The target was a phosphoesterase from Ruminococcus sp., or possibly one domain of it.

Target sequence: MQILVLSDSHGKYDTMRDVLLAHLDADMAIHCGDGEQDVAHFLEEYPERRGWIHIVRGNCDHSEDVPEEQVFQLPYGHRAFVVHGHRQMYGDYIGHLVHLAKQHGADLVLFGHTHIRMDRIINNVIVFNPGSTAQPRDGMPEAYGLIDILPTGIQISYDEVRNTSLEYMHVF

Starting minibinder sequence: MKIVAEYEVAKQLVRLHAKRYDGVDTSNFTDADFDIWIDDLEEMLQYGADGKIRKLIKEFGLDITEQ

Co-folded model of the target and the binder:
Amino acid sequence: MQILVLSDSHGKYDTMRDVLLAHLDADMAIHCGDGEQDVAHFLEEYPERRGWIHIVRGNCDHSEDVPEEQVFQLPYGHRAFVVHGHRQMYGDYIGHLVHLAKQHGADLVLFGHTHIRMDRIINNVIVFNPGSTAQPRDGMPEAYGLIDILPTGIQISYDEVRNTSLEYMHVF
Amino acid sequence: MKIVAEYEVAKQLVRLHAKRYDGVDTSNFTDADFDIWIDDLEEMLQYGADGKIRKLIKEFGLDITEQ
């Protein structure tokens, strides 16, 4: 199973769309928040993708129809907990995220908000942030993540948004 | 976009927002925690997610301006 993970698109629809269109073969896409209007715009253009892309509500999102958290059952007994993370940003915030993941029986927590990539394992929980497709704050180019759920374990990789524009054009 | 205010006034905005809209108790926040949350409120102002913030400023008469 492959999961496309992106976050914090902040109204830069075209760059978010390019990432989604480059990975239509992923089993699902997850947007970790601060992009509800970008996802709504994508689903206006690609309504057949409803149910393939999922989003949680960030601090800059408004719609009550967007849930604040989601839980996904994954193959091989894995479970993902998804939250934007803005309400956990005090003290040991990574510890807050791990605690929430464990409360939901999750071994994978996906979050956003910081615009900073993260790939850590803490207390048997993978803590993953894809960074931002629009406005990274880690000194790196705009980015997103791919997560492969394999019988042997979970594999995580990053890619850069700029690579999808070139790849997208070549495919079509 | 920046919040232009005395630091104690900016922290009071965080306390009010966190309590009313986030369900977060700020009584044990360090200044580092407050600085993160001030940056978060500035982000919300930058991206037009500002209605709740402006309502608090008006309701409590906070001496805050934006740049």

All structures and binding effects described here, however plausible, were computed rather than measured.

The first round changed binder aspartate 22 to glutamate in helix 1, where Asp22 had formed a salt bridge with target Arg87. The variant was a better predicted binder and became the baseline. Glu22 kept the salt bridge and added a hydrogen bond to target His86, probably because its extra methylene let the carboxylate reach both residues.

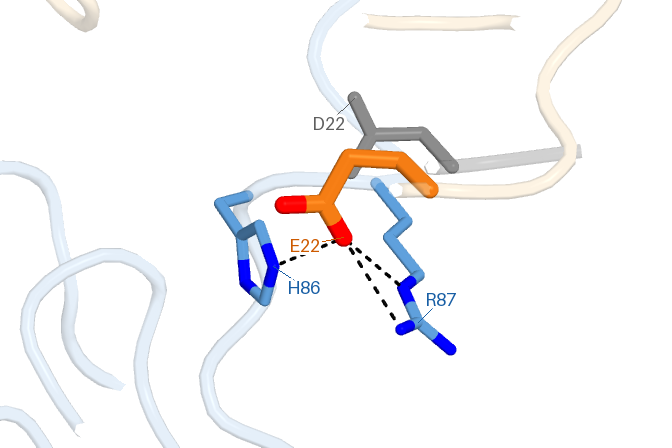
Aspartate 22 to glutamate beside target His86 and Arg87, with the old side chain gray, the new one orange and target residues blue. These views use one predicted model apiece and draw its polar contacts as dashes; the description keeps to bonds found in a majority of the models.

Round 2 changed methionine 44 to glutamate in helix 2. Met44 had rested against target Asn59 and Cys60. Predicted binding was weaker, and the edit was dropped. Glu44 touched only Asn59, and binder Ala49 also lost Cys60, although binder Asp50 gained contact with target His62. Reduced packing around the cysteine was a likely cost.

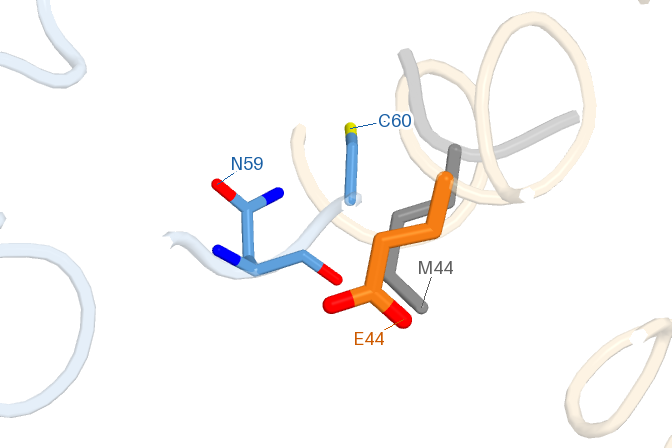
Methionine 44 to glutamate, with target Asn59 and Cys60.

Round 3 combined aspartate 33 to isoleucine, aspartate 40 to glutamate and glutamate 43 to aspartate, all in helix 2. Asp33 had touched target Tyr90 and hydrogen-bonded to the target Gly91 backbone, while Asp40 had bonded to target His113. Glu43 had lain against the target's His10 and Cys60, near its like-charged Asp34, with hydrogen bonds to its Asn59 and His115 and a salt bridge to its Arg137. The result was a far poorer predicted binder and was discarded. It could not be placed reliably on the target, and no single edit could be blamed.

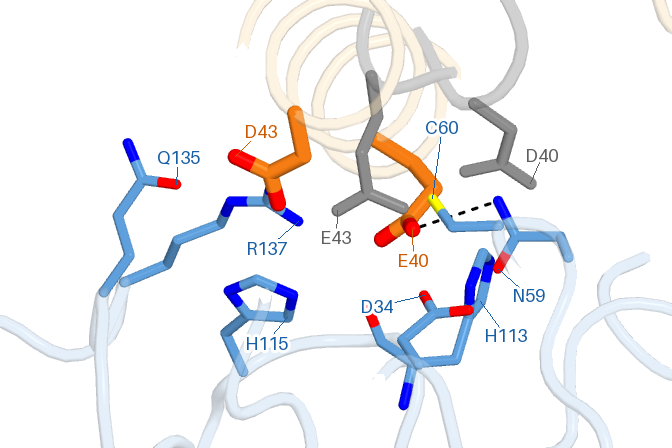
Aspartate 40 to glutamate and glutamate 43 to aspartate, with target residues including Asn59, His113, His115 and Arg137.

In round 4, the edits were aspartate 33 to valine, tyrosine 47 to leucine and alanine 49 to serine. Asp33 had engaged target Tyr90 and Gly91. Tyr47 had contacted target His10 and Cys60 and hydrogen-bonded to target Gln135, and the loop residue Ala49 had touched Cys60. Predicted binding was much weaker, so the baseline stood. No dependable binding mode emerged, perhaps because a hydrogen-bonding carboxylate and an aromatic ring were removed together.

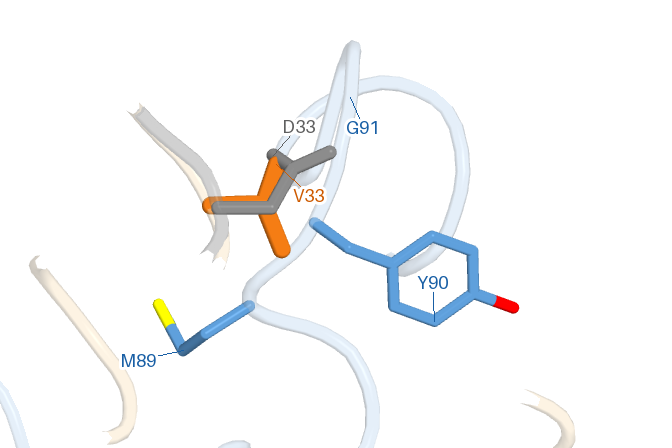
Aspartate 33 to valine, overlaid on the baseline pose, with target Met89, Tyr90 and Gly91.

Round 5 tested aspartate 40 to glutamate alone, replacing the hydrogen-bond partner of target His113. This gave a poorer predicted binder, which was not kept. Glu40 touched target His86 and His113 but made no hydrogen bond, suggesting that the longer side chain overshot a useful position.

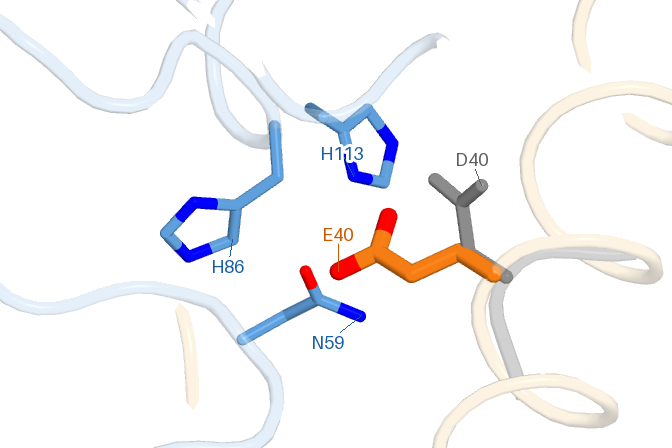
Aspartate 40 to glutamate, with target Asn59, His86 and His113.

Round 6 changed glutamine 46 to arginine at a helix 2 position that had only grazed target Gln135. Predicted binding was essentially unchanged, and Gln46 stayed. Arg46 brought a positive charge near target Arg137, apparently at little cost in this peripheral spot.

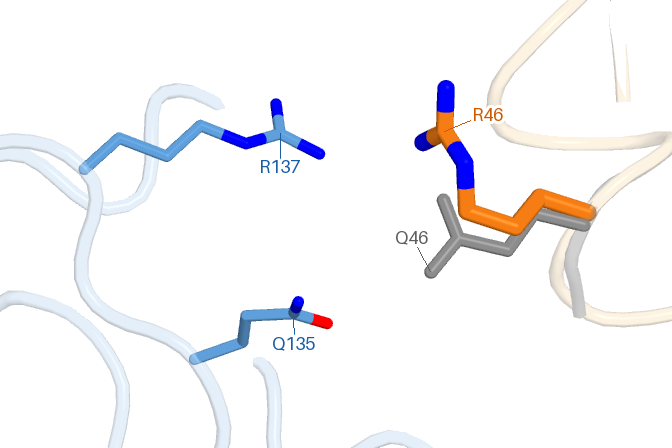
Glutamine 46 to arginine, with target Gln135 and Arg137.

Round 7 made the edits glutamate 22 to aspartate, valine 24 to alanine and isoleucine 36 to methionine. Glu22 had bonded to target His86 and Arg87, the loop residue Val24 had leaned on Arg87, and Ile36 had brushed target Met89. A much poorer predicted binder resulted and was set aside. Its placement was uncertain. Because the starting design had tolerated Asp22, the other edits probably contributed.

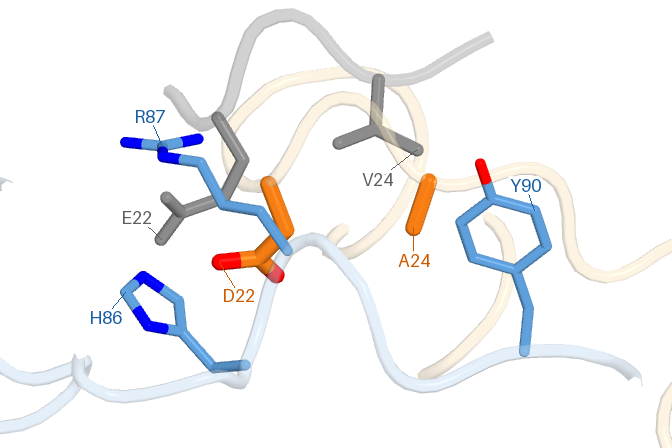
Glutamate 22 to aspartate and valine 24 to alanine, with target His86, Arg87 and Tyr90.

Round 8 combined aspartate 40 to glutamate, glutamate 43 to leucine and methionine 44 to histidine. The old residues had engaged, respectively, target His113, the polar cluster including target His115 and Arg137, and target Asn59 and Cys60. Predicted binding was far weaker, and none of the edits was retained. The complex could not be modelled with confidence. Leucine could not supply the polar bonds of Glu43, but Glu40 was already unfavorable alone, so the cause was not isolated.

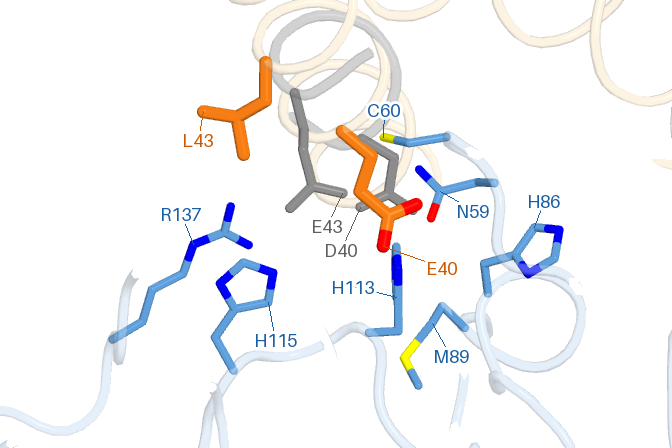
Glutamate 43 to leucine and aspartate 40 to glutamate, overlaid on the baseline pose, with target residues including Asn59, His113, His115 and Arg137.

Round 9 changed phenylalanine 29 to glutamine in the loop before helix 2, where Phe29 had lain against target Tyr90. The variant was a far poorer predicted binder and was rejected. This edit alone left the binding mode unresolved, suggesting that the ring was needed to meet Tyr90, to support the binder's own loop, or both.

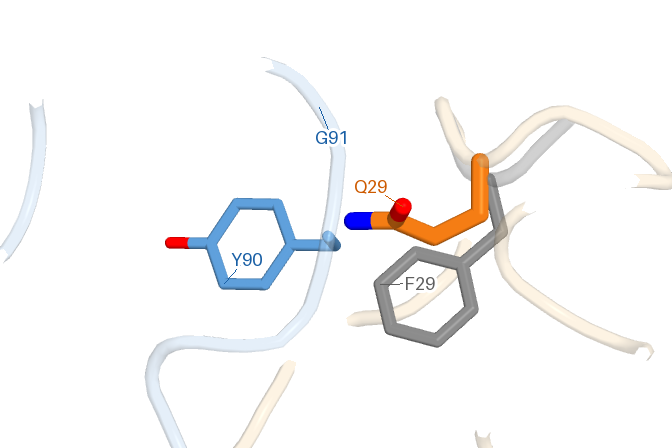
Phenylalanine 29 to glutamine, overlaid on the baseline pose, with target Tyr90 and Gly91.

Round 10 changed glutamate 22 to leucine, replacing the side chain bonded to target His86 and Arg87. Predicted binding was weaker, and Glu22 remained. Leu22 still touched both residues but formed neither the hydrogen bond nor the salt bridge, so packing alone seemed insufficient.

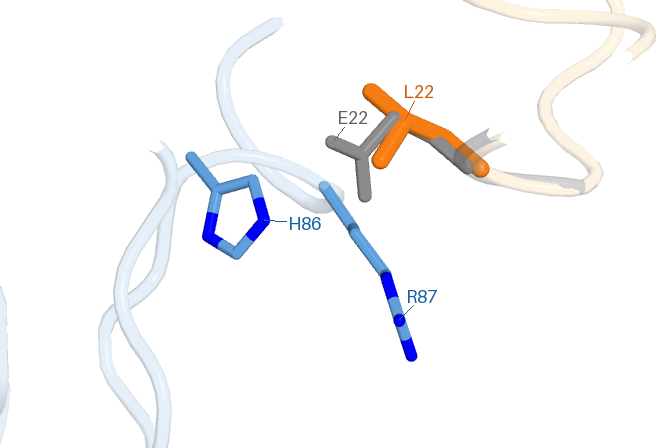
Glutamate 22 to leucine, with target His86 and Arg87.

Round 11 changed aspartate 40 to serine, again at the position bonded to target His113. Predicted binding was stronger, and this design became the baseline. Ser40 hydrogen-bonded to target Asn59 instead. Together with the glutamate result, this suggested that a small, neutral polar group suited the site, perhaps by removing a negative charge near binder Glu43 and the target's aspartates.

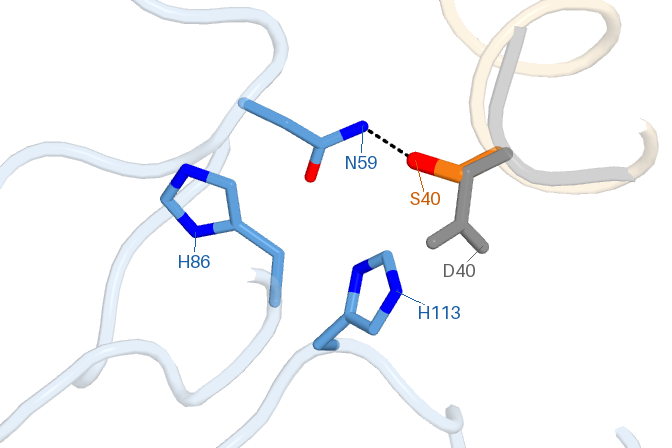
Aspartate 40 to serine, with target Asn59, His86 and His113.

Round 12 comprised serine 40 to alanine, glutamate 43 to asparagine and tyrosine 47 to histidine. Ser40 had bonded to target Asn59, Glu43 to target Asn59, His115 and Arg137, and Tyr47 to target Gln135. The combination was a much poorer predicted binder and was abandoned. No trustworthy pose was found, plausibly because several polar links were disturbed at once.

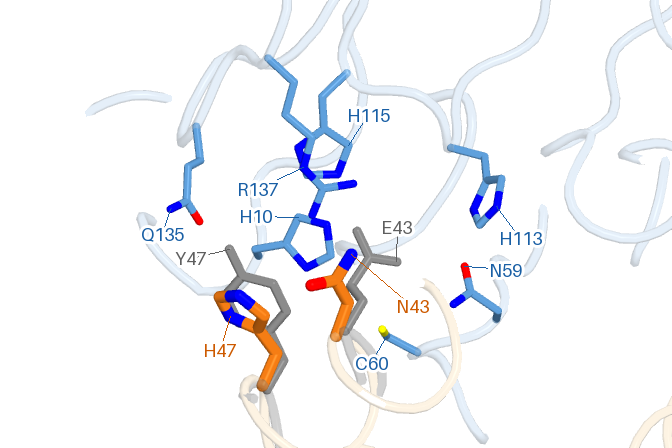
Glutamate 43 to asparagine and tyrosine 47 to histidine, overlaid on the baseline pose, with target residues including His10, Asn59, His115, Gln135 and Arg137.

Round 13 retested methionine 44 to glutamate on the Ser40 baseline, where Met44 still touched target Asn59 and Cys60. Again predicted binding was weaker, and the edit was not adopted. Binder Glu44 and Ala49 lost Cys60, and binder Gln46 lost a hydrogen bond to target Gln135. The contact that binder Asp50 gained with target His62 apparently did not compensate.

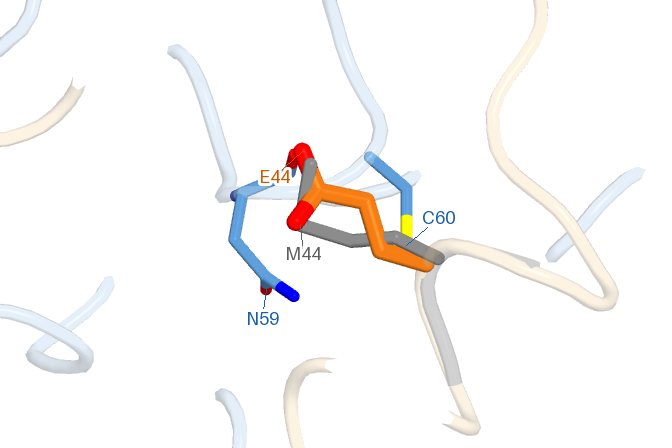
Methionine 44 to glutamate, with target Asn59 and Cys60.

Round 14 combined methionine 44 to glutamate with lysine 52 to arginine in helix 3 and glutamate 66 to isoleucine in the last strand. Met44 had contacted target Asn59 and Cys60, while Lys52 and Glu66 had no persistent target contacts. The variant was a better predicted binder, and all three edits entered the baseline. Binder Glu44, Asp50 and Arg52 now each touched and hydrogen-bonded to target His62. This network appeared to outweigh the lost Cys60 and Gln135 contacts seen in round 13 and the approach of Arg52 to target Arg57. Ile66 made no steady contact, so Arg52 was the likelier partner for Glu44, although neither added edit was tested alone.

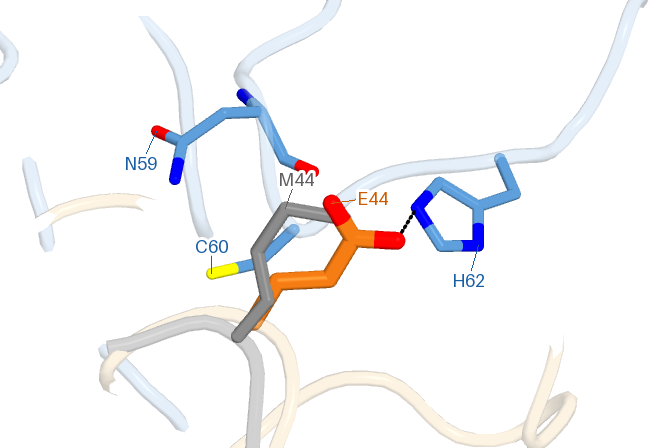
Methionine 44 to glutamate, with target Asn59, Cys60 and His62.

Round 15 changed aspartate 33 to glutamate. Asp33 had touched target Tyr90 and bonded to the target Gly91 backbone. This produced a poorer predicted binder, and Asp33 was kept. Glu33 made the same contacts, which therefore did not explain the difference.

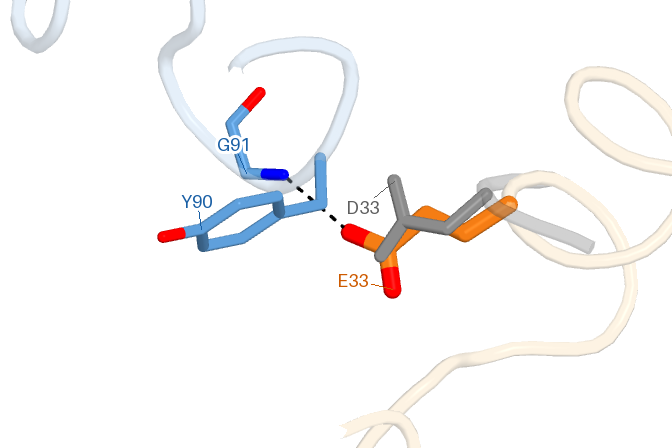
Aspartate 33 to glutamate, with target Tyr90 and Gly91.

In round 16, the edit was aspartate 50 to serine, at a loop position bonded to target His62. Predicted binding was about the same, leaving the baseline in place. Ser50 preserved the contact and hydrogen bond, so the charge seemed dispensable.

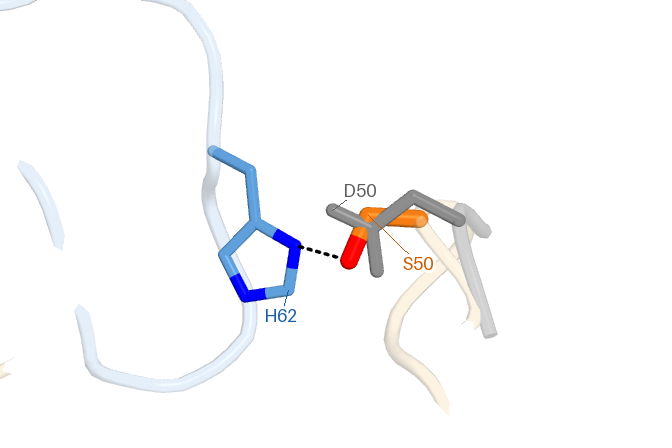
Aspartate 50 to serine, with target His62.

Round 17 changed tyrosine 47 to phenylalanine. Tyr47 had lain against target His10 and Cys60 and hydrogen-bonded to target Gln135. The variant was a comparable predicted binder and was not carried forward. Phe47 touched all three without the hydrogen bond, suggesting that the ring mattered more than the hydroxyl.

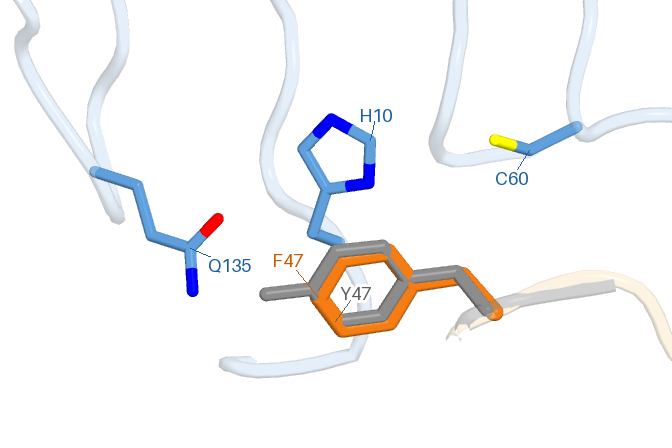
Tyrosine 47 to phenylalanine, with target His10, Cys60 and Gln135.

Round 18 combined glutamate 22 to valine, serine 40 to aspartate and glutamate 43 to glutamine. Glu22 had bonded to target His86 and Arg87, Ser40 by now to target His113, and Glu43 to target Asn59, His115 and Arg137. Predicted binding was much weaker, and the baseline held. Val22 retained packing and a backbone hydrogen bond with Arg87, Asp40 bonded to His113, and Gln43 kept Asn59 and His115. Both salt bridges were gone, however, along with the contacts of binder Trp37 with Arg87 and binder Asp50 with target His62. The lost charge pairs probably contributed, as may the reversal of the favorable Ser40 edit.

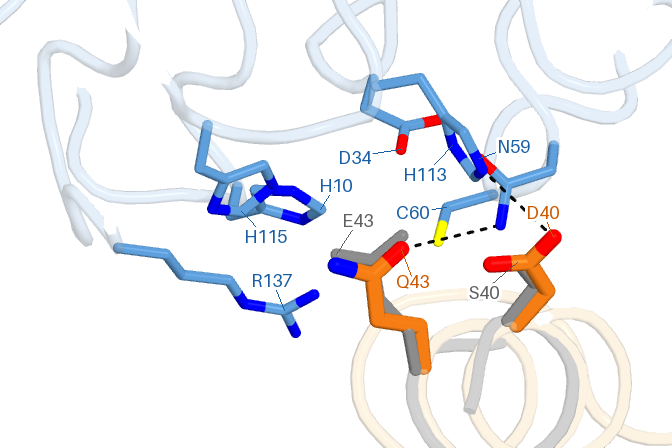
Glutamate 43 to glutamine and serine 40 to aspartate, with target residues including Asn59, His113, His115 and Arg137.

Round 19 changed glutamate 44 to histidine, replacing a side chain bonded to target His62. The outcome was a far poorer predicted binder, which was rejected. His44 bonded to the target Asn59 backbone instead, and binder Arg52 also lost His62. This supported the inference that Glu44 and Arg52 worked as a pair.

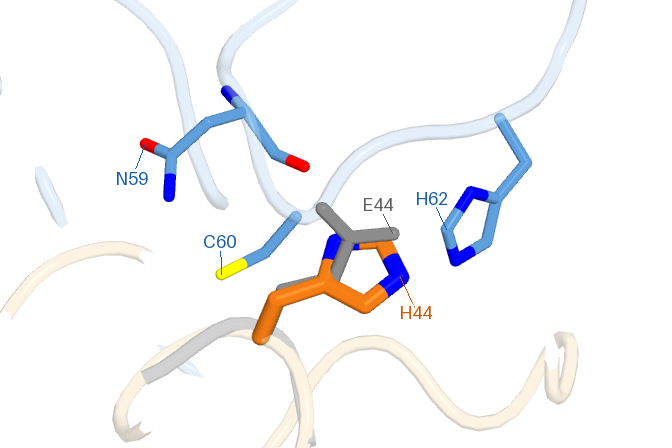
Glutamate 44 to histidine, with target Asn59, Cys60 and His62.

The best design came from round 14 and carried Glu22, Ser40, Glu44, Arg52 and Ile66. Its interface was modelled with confidence, and its predicted binding was far stronger than that of the starting design.

Final sequence: MKIVAEYEVAKQLVRLHAKRYEGVDTSNFTDADFDIWIDSLEEELQYGADGRIRKLIKEFGLDITIQ

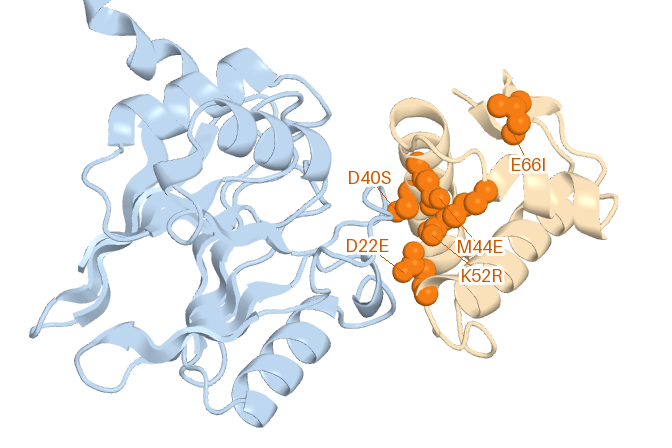
The final complex, with the target pale blue, the binder pale orange and side chains that differ from the start as orange spheres.

Overall, the predictions favored glutamate at binder position 22 to engage target His86 and Arg87, with Phe29 and Asp33 meeting target Tyr90 and Gly91. Binder Val24 and Trp37 also lay against Arg87, though neither was tested alone. Position 40 favored a small, neutral hydrogen-bonding group near target Asn59 and His113. Binder Glu43 linked target Asn59, His115 and Arg137, and every variant replacing it was a far poorer predicted binder, although each carried other edits. Target His10 and Cys60 accepted either tyrosine or phenylalanine at position 47. Target His62 was best served by binder Glu44 and Arg52 together, with aspartate or serine at position 50. The predictions disfavored a hydrophobic residue at 22, loss of the ring at 29, glutamate at 33 or 40, histidine at 44, and Glu44 without its accompanying edits.